# A nanobody interface with bis(5'-nucleosyl)-tetraphosphatase

The starting design is a 116-residue nanobody that sits against a mostly helical surface of the symmetrical bis(5'-nucleosyl)-tetraphosphatase from Actinomycetota.

Target sequence: MEGLKRSSMDDVGFIKEKLKTRLTPRHFEHSLGTARTAADMAHAYGLDEEKAYLAGLLHDYAKSMSGAEQLAAAAKFGIEANPVEREAPYLLHSELGACMVKEELGIVDREILDAIAYHTIGSCSMTDFDKIIYIADMIEPGRAYPGLDRLRHMALEGLDEVFREAYAHSLAHLIRARKLIHPITVEVWNRLVAQEHGRLL

Starting nanobody: QVQLQESGGGLVQAGGSLRLSCVASGRISRGFPMVWFRQAPGKERKFVAAILPYTTWYAESVKGRFTISRDNAKNTVHLQMNSLKPEDTAVYYCHSKDPRENLSYWGKGTQVTVSS

Structure prediction before any mutation:
Amino acid sequence: MEGLKRSSMDDVGFIKEKLKTRLTPRHFEHSLGTARTAADMAHAYGLDEEKAYLAGLLHDYAKSMSGAEQLAAAAKFGIEANPVEREAPYLLHSELGACMVKEELGIVDREILDAIAYHTIGSCSMTDFDKIIYIADMIEPGRAYPGLDRLRHMALEGLDEVFREAYAHSLAHLIRARKLIHPITVEVWNRLVAQEHGRLL
Amino acid sequence: QVQLQESGGGLVQAGGSLRLSCVASGRISRGFPMVWFRQAPGKERKFVAAILPYTTWYAESVKGRFTISRDNAKNTVHLQMNSLKPEDTAVYYCHSKDPRENLSYWGKGTQVTVSS
Repeated sequence: MEGLKRSSMDDVGFIKEKLKTRLTPRHFEHSLGTARTAADMAHAYGLDEEKAYLAGLLHDYAKSMSGAEQLAAAAKFGIEANPVEREAPYLLHSELGACMVKEELGIVDREILDAIAYHTIGSCSMTDFDKIIYIADMIEPGRAYPGLDRLRHMALEGLDEVFREAYAHSLAHLIRARKLIHPITVEVWNRLVAQEHGRLL
Repeated sequence: QVQLQESGGGLVQAGGSLRLSCVASGRISRGFPMVWFRQAPGKERKFVAAILPYTTWYAESVKGRFTISRDNAKNTVHLQMNSLKPEDTAVYYCHSKDPRENLSYWGKGTQVTVSS
């Protein structure tokens, strides 16, 4: 709160009211948790806390839409869904969210928009700011799943290490649940493994 | 330069309560994460709870039973432990890390023993 100016606090209040019209109550509470967690991580790592709060708050802007609505919105924005995205439309919500936040809220900050766009699948080009939003989404106080305690501990120890572990956790979950794996996921994981071994891909 | 000192440990019956305190001396920023860990005999040190400027985090095994809080005026973090179980028996450590400067601070620990 004290890190935001009064006009910024009014803007956040407006954004929260807009989110309530777009998200289910459960998805809204998750967005609040992610926003707060992202701000805490940004503080710990010397990144912009206000931007992290806002990116976390907005990351699931398109989450409460049905799969059919997400496919229709993708077409509207000129996003051509690949076969994996057609079968699992929820994978589109991060890129759609960035488009809709820009169009409906007038947010043009590329750091915020990229963090929203990359938060579900990741990207080979993720910055530290992008990683913070990805991780905050997974560890916010409302989450509950096996391995969460370890990720929360790691989140306070080092950003690249926790991101690699969080990404591994997500991939392992997809495999155990027999879910489709987005082609970008393979590229991101391979780069993380190469980086761990001191190599570039 | 920074020192963390835990207190409040002891022996308690299952179902009982204890309140741990961690007093920080030196130049710990009030915005730094303050974390409780615990270590049972022969086991790895495990995360218990953290308090940060905007959130608190809890290990699943303690969620709903433990409450972490901060008194910035006294530079103190508390862990209120209710409904204690024998598996909560451990040495409890207070921890703070500044990842910007890669500086890590640990207290000496306080023993908590929960008898059945």

Residues are numbered sequentially along each chain, without an antibody numbering scheme. In the nanobody's CDR2 loop, Leu52, Tyr54 and Thr55 gather around target Asp40, while Trp57 lies against target Ile139, Arg152, Ala155 and Leu156. Framework residues Phe37 and Phe47 cover target His153. In CDR3, His95 and Lys97 make polar contacts with target Glu157, and Pro99 and Arg100 meet the target stretch from His43 to Gly46.

All structures and binding effects here are computed, not measured, and may be mistaken. Each step applies one or two swaps to the best design so far and is compared with it.

## CDR3 and CDR2 along the Asp40 helix

Step 1 makes the swap R100Q. Binder Arg100 hydrogen-bonds to the backbone of target His43 and rests against Tyr45 and Gly46. The variant ranks about the same and is not kept. Glutamine bonds to the backbone of target Ala44 and touches Ala44 and Tyr45, while binder Tyr54 loses its bond to target Glu49 and binder Pro99 leaves Ala44. One backbone bond may simply stand in for another.

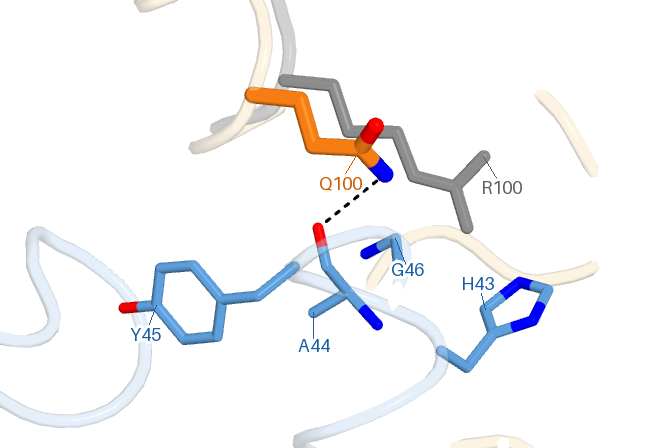
R100Q beside target His43, Ala44, Tyr45 and Gly46, with the old side chain gray, the new one orange and target residues blue. Dashes in these pictures mark polar contacts in a single prediction; a bond that most other predictions lack is treated as absent in the text.

Step 2 introduces P53K in CDR2, where the proline only grazes target Asp40 and His43. This design is predicted to bind better, and the swap is carried forward. Lys53 forms a salt bridge with target Glu49, lies against His43 and makes a backbone hydrogen bond to Asp40. The gain plausibly comes from two things proline lacks: a positive charge and a backbone NH.

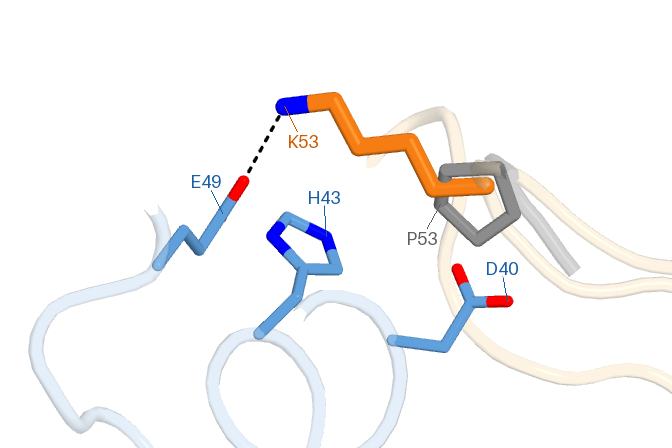
P53K with target Asp40, His43 and Glu49.

In step 3, T55S trims a threonine that contacts target Arg36 and Pro141 and bonds to Asp40 through both backbone and side chain. The predicted effect is neutral, so threonine stays. Serine keeps both bonds but gives up the packing, suggesting that the methyl group alone contributes little.

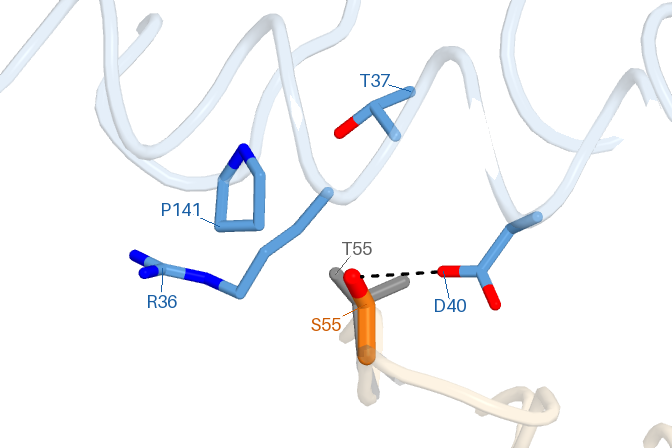
T55S with target Arg36, Thr37, Asp40 and Pro141.

## CDR1 and CDR3 around His43, Tyr45 and Glu157

Step 4 applies G31A to a CDR1 glycine that scarcely reaches target His43. The ranking is essentially unchanged, and the swap is dropped. Alanine makes equally faint contact, although binder Arg100 now touches target Gly46. The added methyl probably has little to rest on.

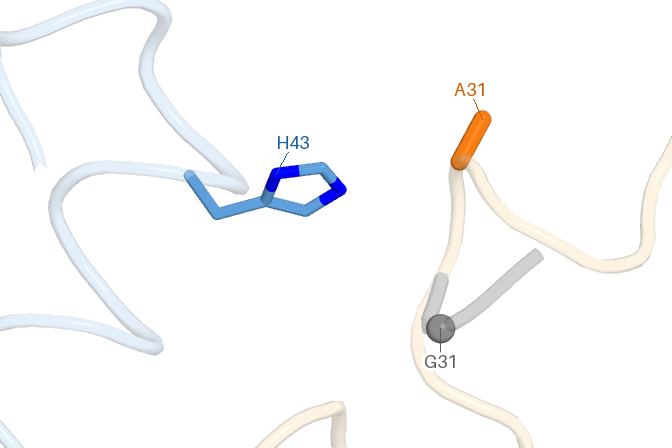
G31A near target His43, with the old binder laid onto the new pose.

Step 5, R100D, reverses the charge of a residue that at this stage leans on target Tyr45. Predicted binding stays about level, and arginine is retained. Asp100 has no stable target contact, and binder Pro99 also loses touch with Tyr45. Neither the positive charge nor this packing appears essential.

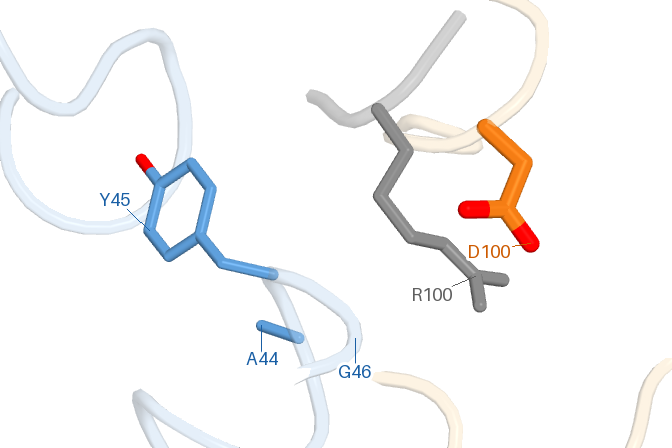
R100D with target Ala44, Tyr45 and Gly46.

Step 6 combines P33L and R100Y, replacing residues that touch target Leu156 and Tyr45, respectively. The result is a poorer predicted binder and is discarded. Leu33 contacts target Ala44 instead of Leu156, and Tyr100 lies against target Tyr45 and Gly46. Given the earlier tolerance at position 100, losing the rigid proline is the likelier cause, but the swaps are not separated.

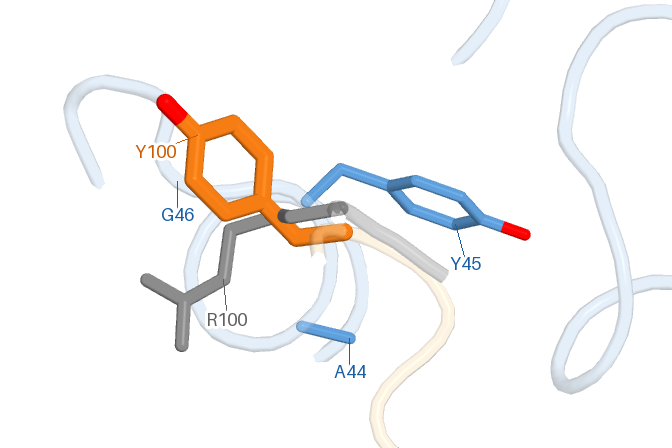
R100Y with target Ala44, Tyr45 and Gly46.

Step 7 tests F32P, at a phenylalanine that brushes target His43 and Ala44. The score hardly distinguishes the two designs, and phenylalanine remains. Pro32 makes no lasting contact, while binder Lys63 gains a hydrogen bond to the backbone of target Pro141. The aromatic ring seems to add little to the interface.

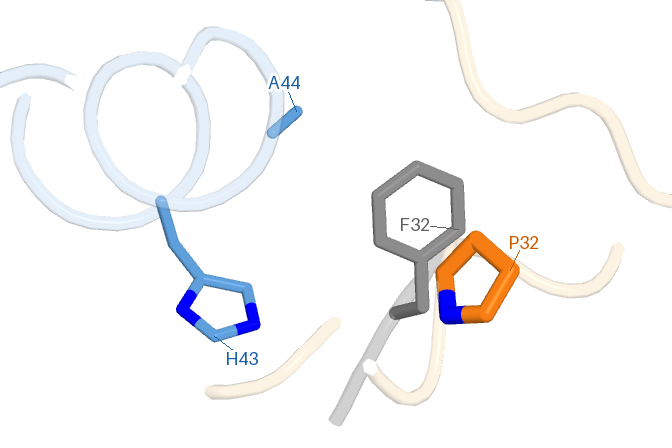
F32P near target His43 and Ala44.

Step 8 pairs H95I with R100I. Binder His95 hydrogen-bonds to target Glu157, and binder Arg100 touches target Tyr45. The pair ranks worse and is not adopted. Neither isoleucine holds a target contact, and binder Lys97 loses its bond to the Glu157 backbone. A weakened polar network around Glu157 is a reasonable explanation, though H95I is not tested alone.

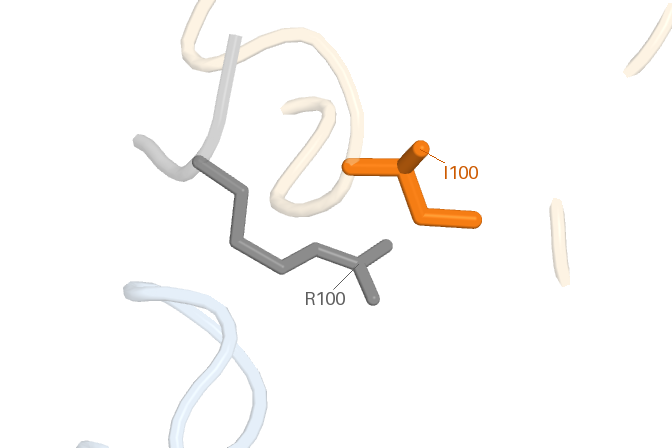
R100I, with the old binder laid onto the new pose and no target residue close enough to be drawn.

## CDR2 near Pro141 and the loops near Ala44

Step 9 brings in T55V and P99V. Binder Thr55 contacts target Arg36 and Pro141 and bonds to Asp40, while binder Pro99 sits against target Ala44 and Tyr45. The predicted effect is positive, and both valines join Lys53 in the best design so far.

Val55 lacks the hydroxyl that bonds to Asp40 but keeps the backbone bond and the packing. Val99 retains the proline's contacts and also reaches target Glu157. Elsewhere, binder Trp57 gains a bond to the backbone of target Ile139 and contact with Pro141, and binder Arg100 bonds to the backbone of target Ala44. In exchange, binder Lys53, Tyr54 and Trp57 lose their respective contacts with target His43, Glu49 and Ala155. The loops may settle into a better overall fit, but neither swap can be credited alone.

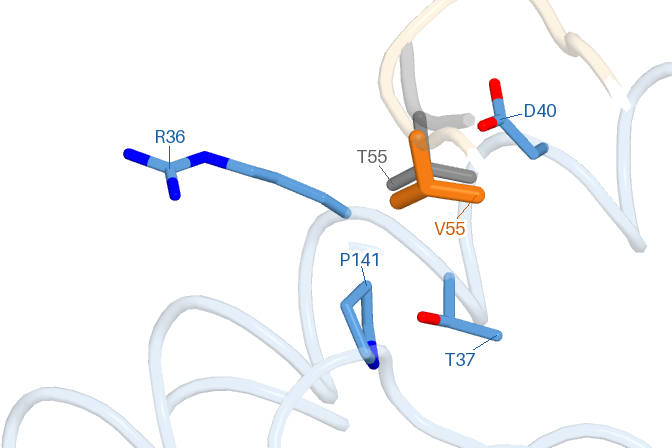
T55V with target Arg36, Thr37, Asp40 and Pro141.

Step 10 makes R30K and R100Q together. The backbone of binder Arg30 bonds to target His43, and binder Arg100 now bonds to the backbones of target His43 and Ala44 and touches Gly46. The variant ranks on a par with the best design so far, and neither swap is kept. Lys30 preserves the backbone bond, while Gln100 keeps the Ala44 bond and meets target Tyr45. These contacts are apparently near equivalents.

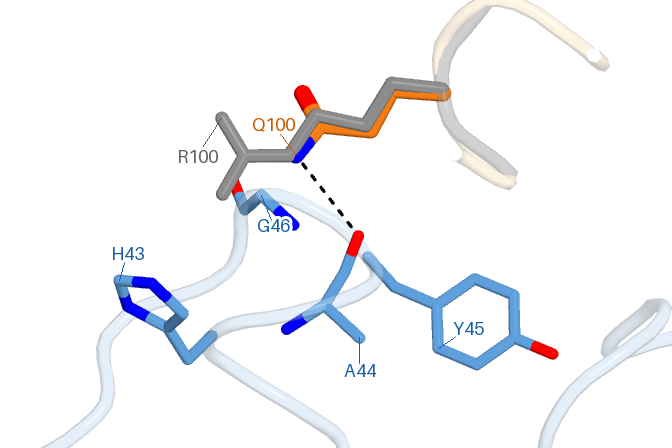
R100Q with target His43, Ala44, Tyr45 and Gly46.

Step 11 takes R100Q alone, replacing the same arginine beside target His43, Ala44 and Gly46. No appreciable change is predicted, and arginine stays. Glutamine again bonds to the Ala44 backbone and rests on Tyr45, so the previous step is unlikely to conceal opposing effects.

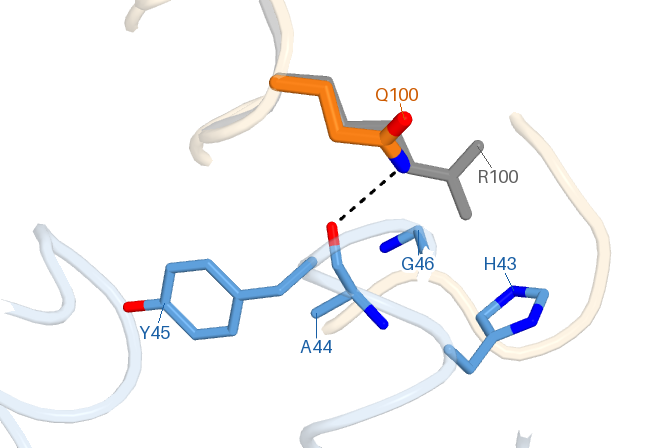
R100Q as a single swap, with target His43, Ala44, Tyr45 and Gly46.

## CDR2 near Leu156 and the loops near His43

Step 12 couples L52K with R100L. Binder Leu52 lies against target Asp40 and Leu156, and binder Arg100 engages target His43, Ala44 and Gly46. This design is far inferior by the score and is set aside. It cannot be placed reliably on the target, so its contacts offer no explanation, and this step alone cannot divide the blame.

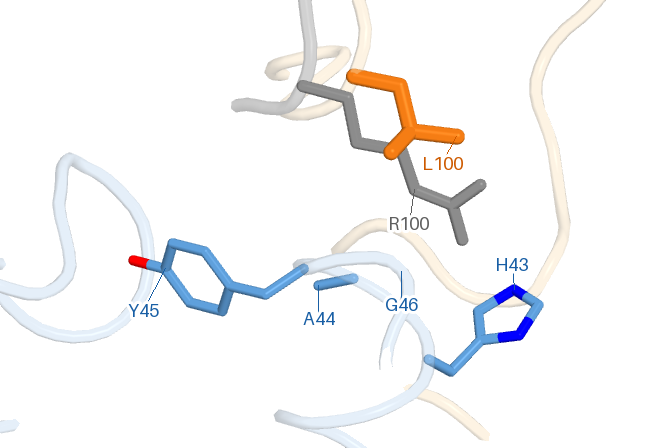
R100L with target His43, Ala44, Tyr45 and Gly46, the variant laid onto the earlier design's pose.

Step 13 isolates R30K, at the residue whose backbone bonds to target His43. The ranking holds steady, and the swap is not retained. The bond persists, as expected of a contact made by the main chain.

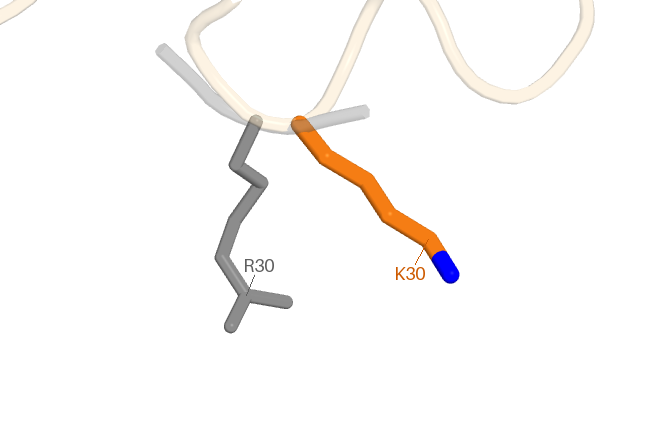
R30K, with no target residue close enough to be drawn.

Step 14 isolates L52K, replacing the leucine that touches target Asp40 and Leu156. The variant is predicted to bind far worse, so leucine stays. Lys52 touches the same residues without forming a salt bridge to Asp40, and binder Trp57 loses its bond to target Ile139 and its contact with Pro141. Placing a charge against nonpolar Leu156 is probably costly and may unsettle CDR2. This swap could by itself account for step 12.

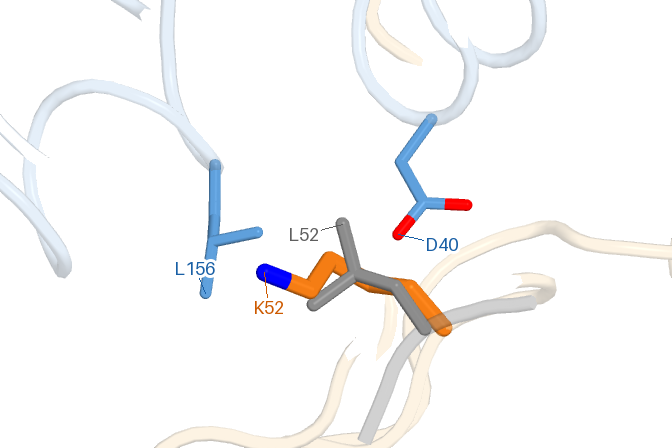
L52K with target Asp40 and Leu156.

Step 15, G31Y, puts a large ring where glycine only skims target His43. The predicted effect is negligible, and glycine is kept. Tyrosine engages His43 no more than alanine does in step 4, suggesting that this position lies at the fringe of the interface.

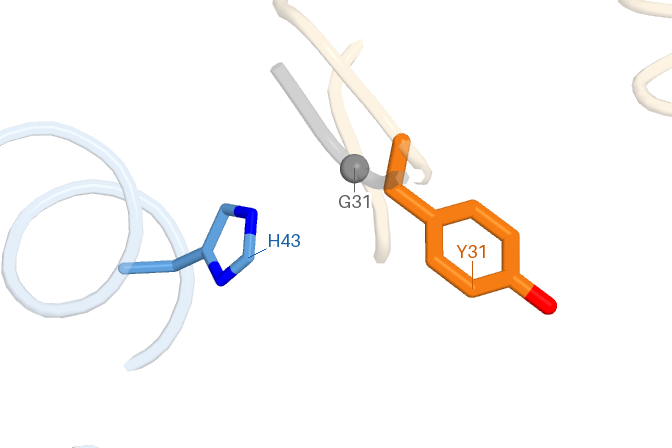
G31Y near target His43.

Step 16 makes R30Y, again at the arginine whose main chain bonds to target His43. It ranks about equally and is not carried forward. Tyr30 keeps that bond, which probably explains why arginine, lysine and tyrosine serve alike.

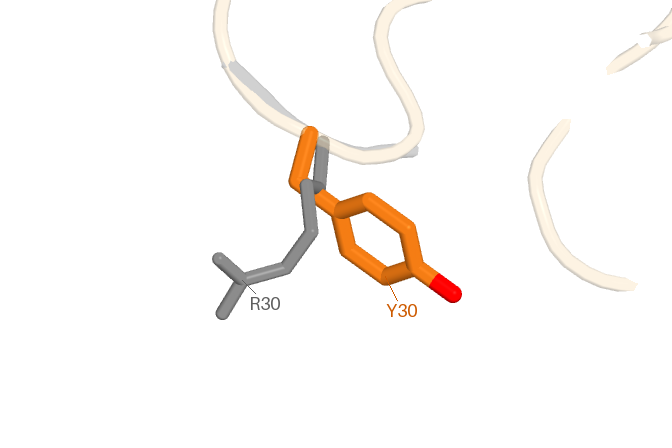
R30Y, with no target residue near enough to be shown.

## The interface as a whole

The best design overall comes from step 9 and carries P53K, T55V and P99V. It ranks far better than the starting design, and its interface is predicted with confidence.

Final nanobody: QVQLQESGGGLVQAGGSLRLSCVASGRISRGFPMVWFRQAPGKERKFVAAILKYVTWYAESVKGRFTISRDNAKNTVHLQMNSLKPEDTAVYYCHSKDVRENLSYWGKGTQVTVSS

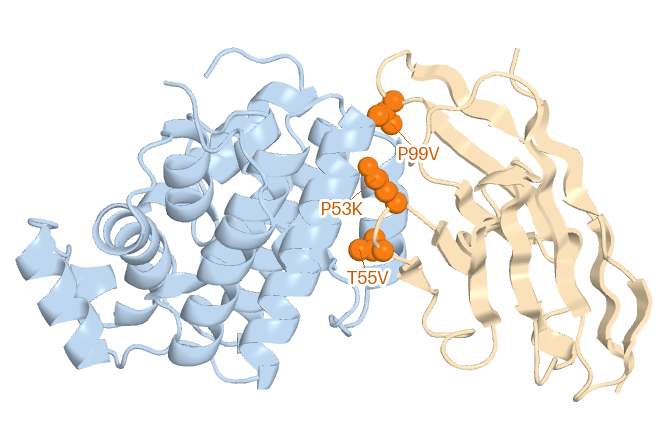
The final complex, with the target pale blue, the binder pale orange and side chains that differ from the start as orange spheres.

The predictions favor a binder whose CDR2 backbone, at positions 53 to 55, hydrogen-bonds to target Asp40, with a lysine at 53 reaching target Glu49. Around these polar contacts they favor nonpolar side chains: leucine at 52 against target Leu156, and valines at 55 and 99, which are supported only as a pair.

The modelled interface also rests on aromatic residues that no step varies: binder Tyr54 against target Arg36 and Ala39, binder Trp57 against target Ile139, Pro141, Arg152 and Leu156, and binder Phe37 and Phe47 against target His153. Target Glu157 appears to want hydrogen-bond donors and positive charge, supplied by binder His95 and Lys97.

The clearest swap to avoid is lysine at 52, despite the nearby aspartate. Replacing binder Pro33 or His95 with a bulky aliphatic residue also looks unfavorable, although that evidence comes from paired swaps. Binder positions 30, 31, 32 and 100 accept every single swap tried, with no predicted gain.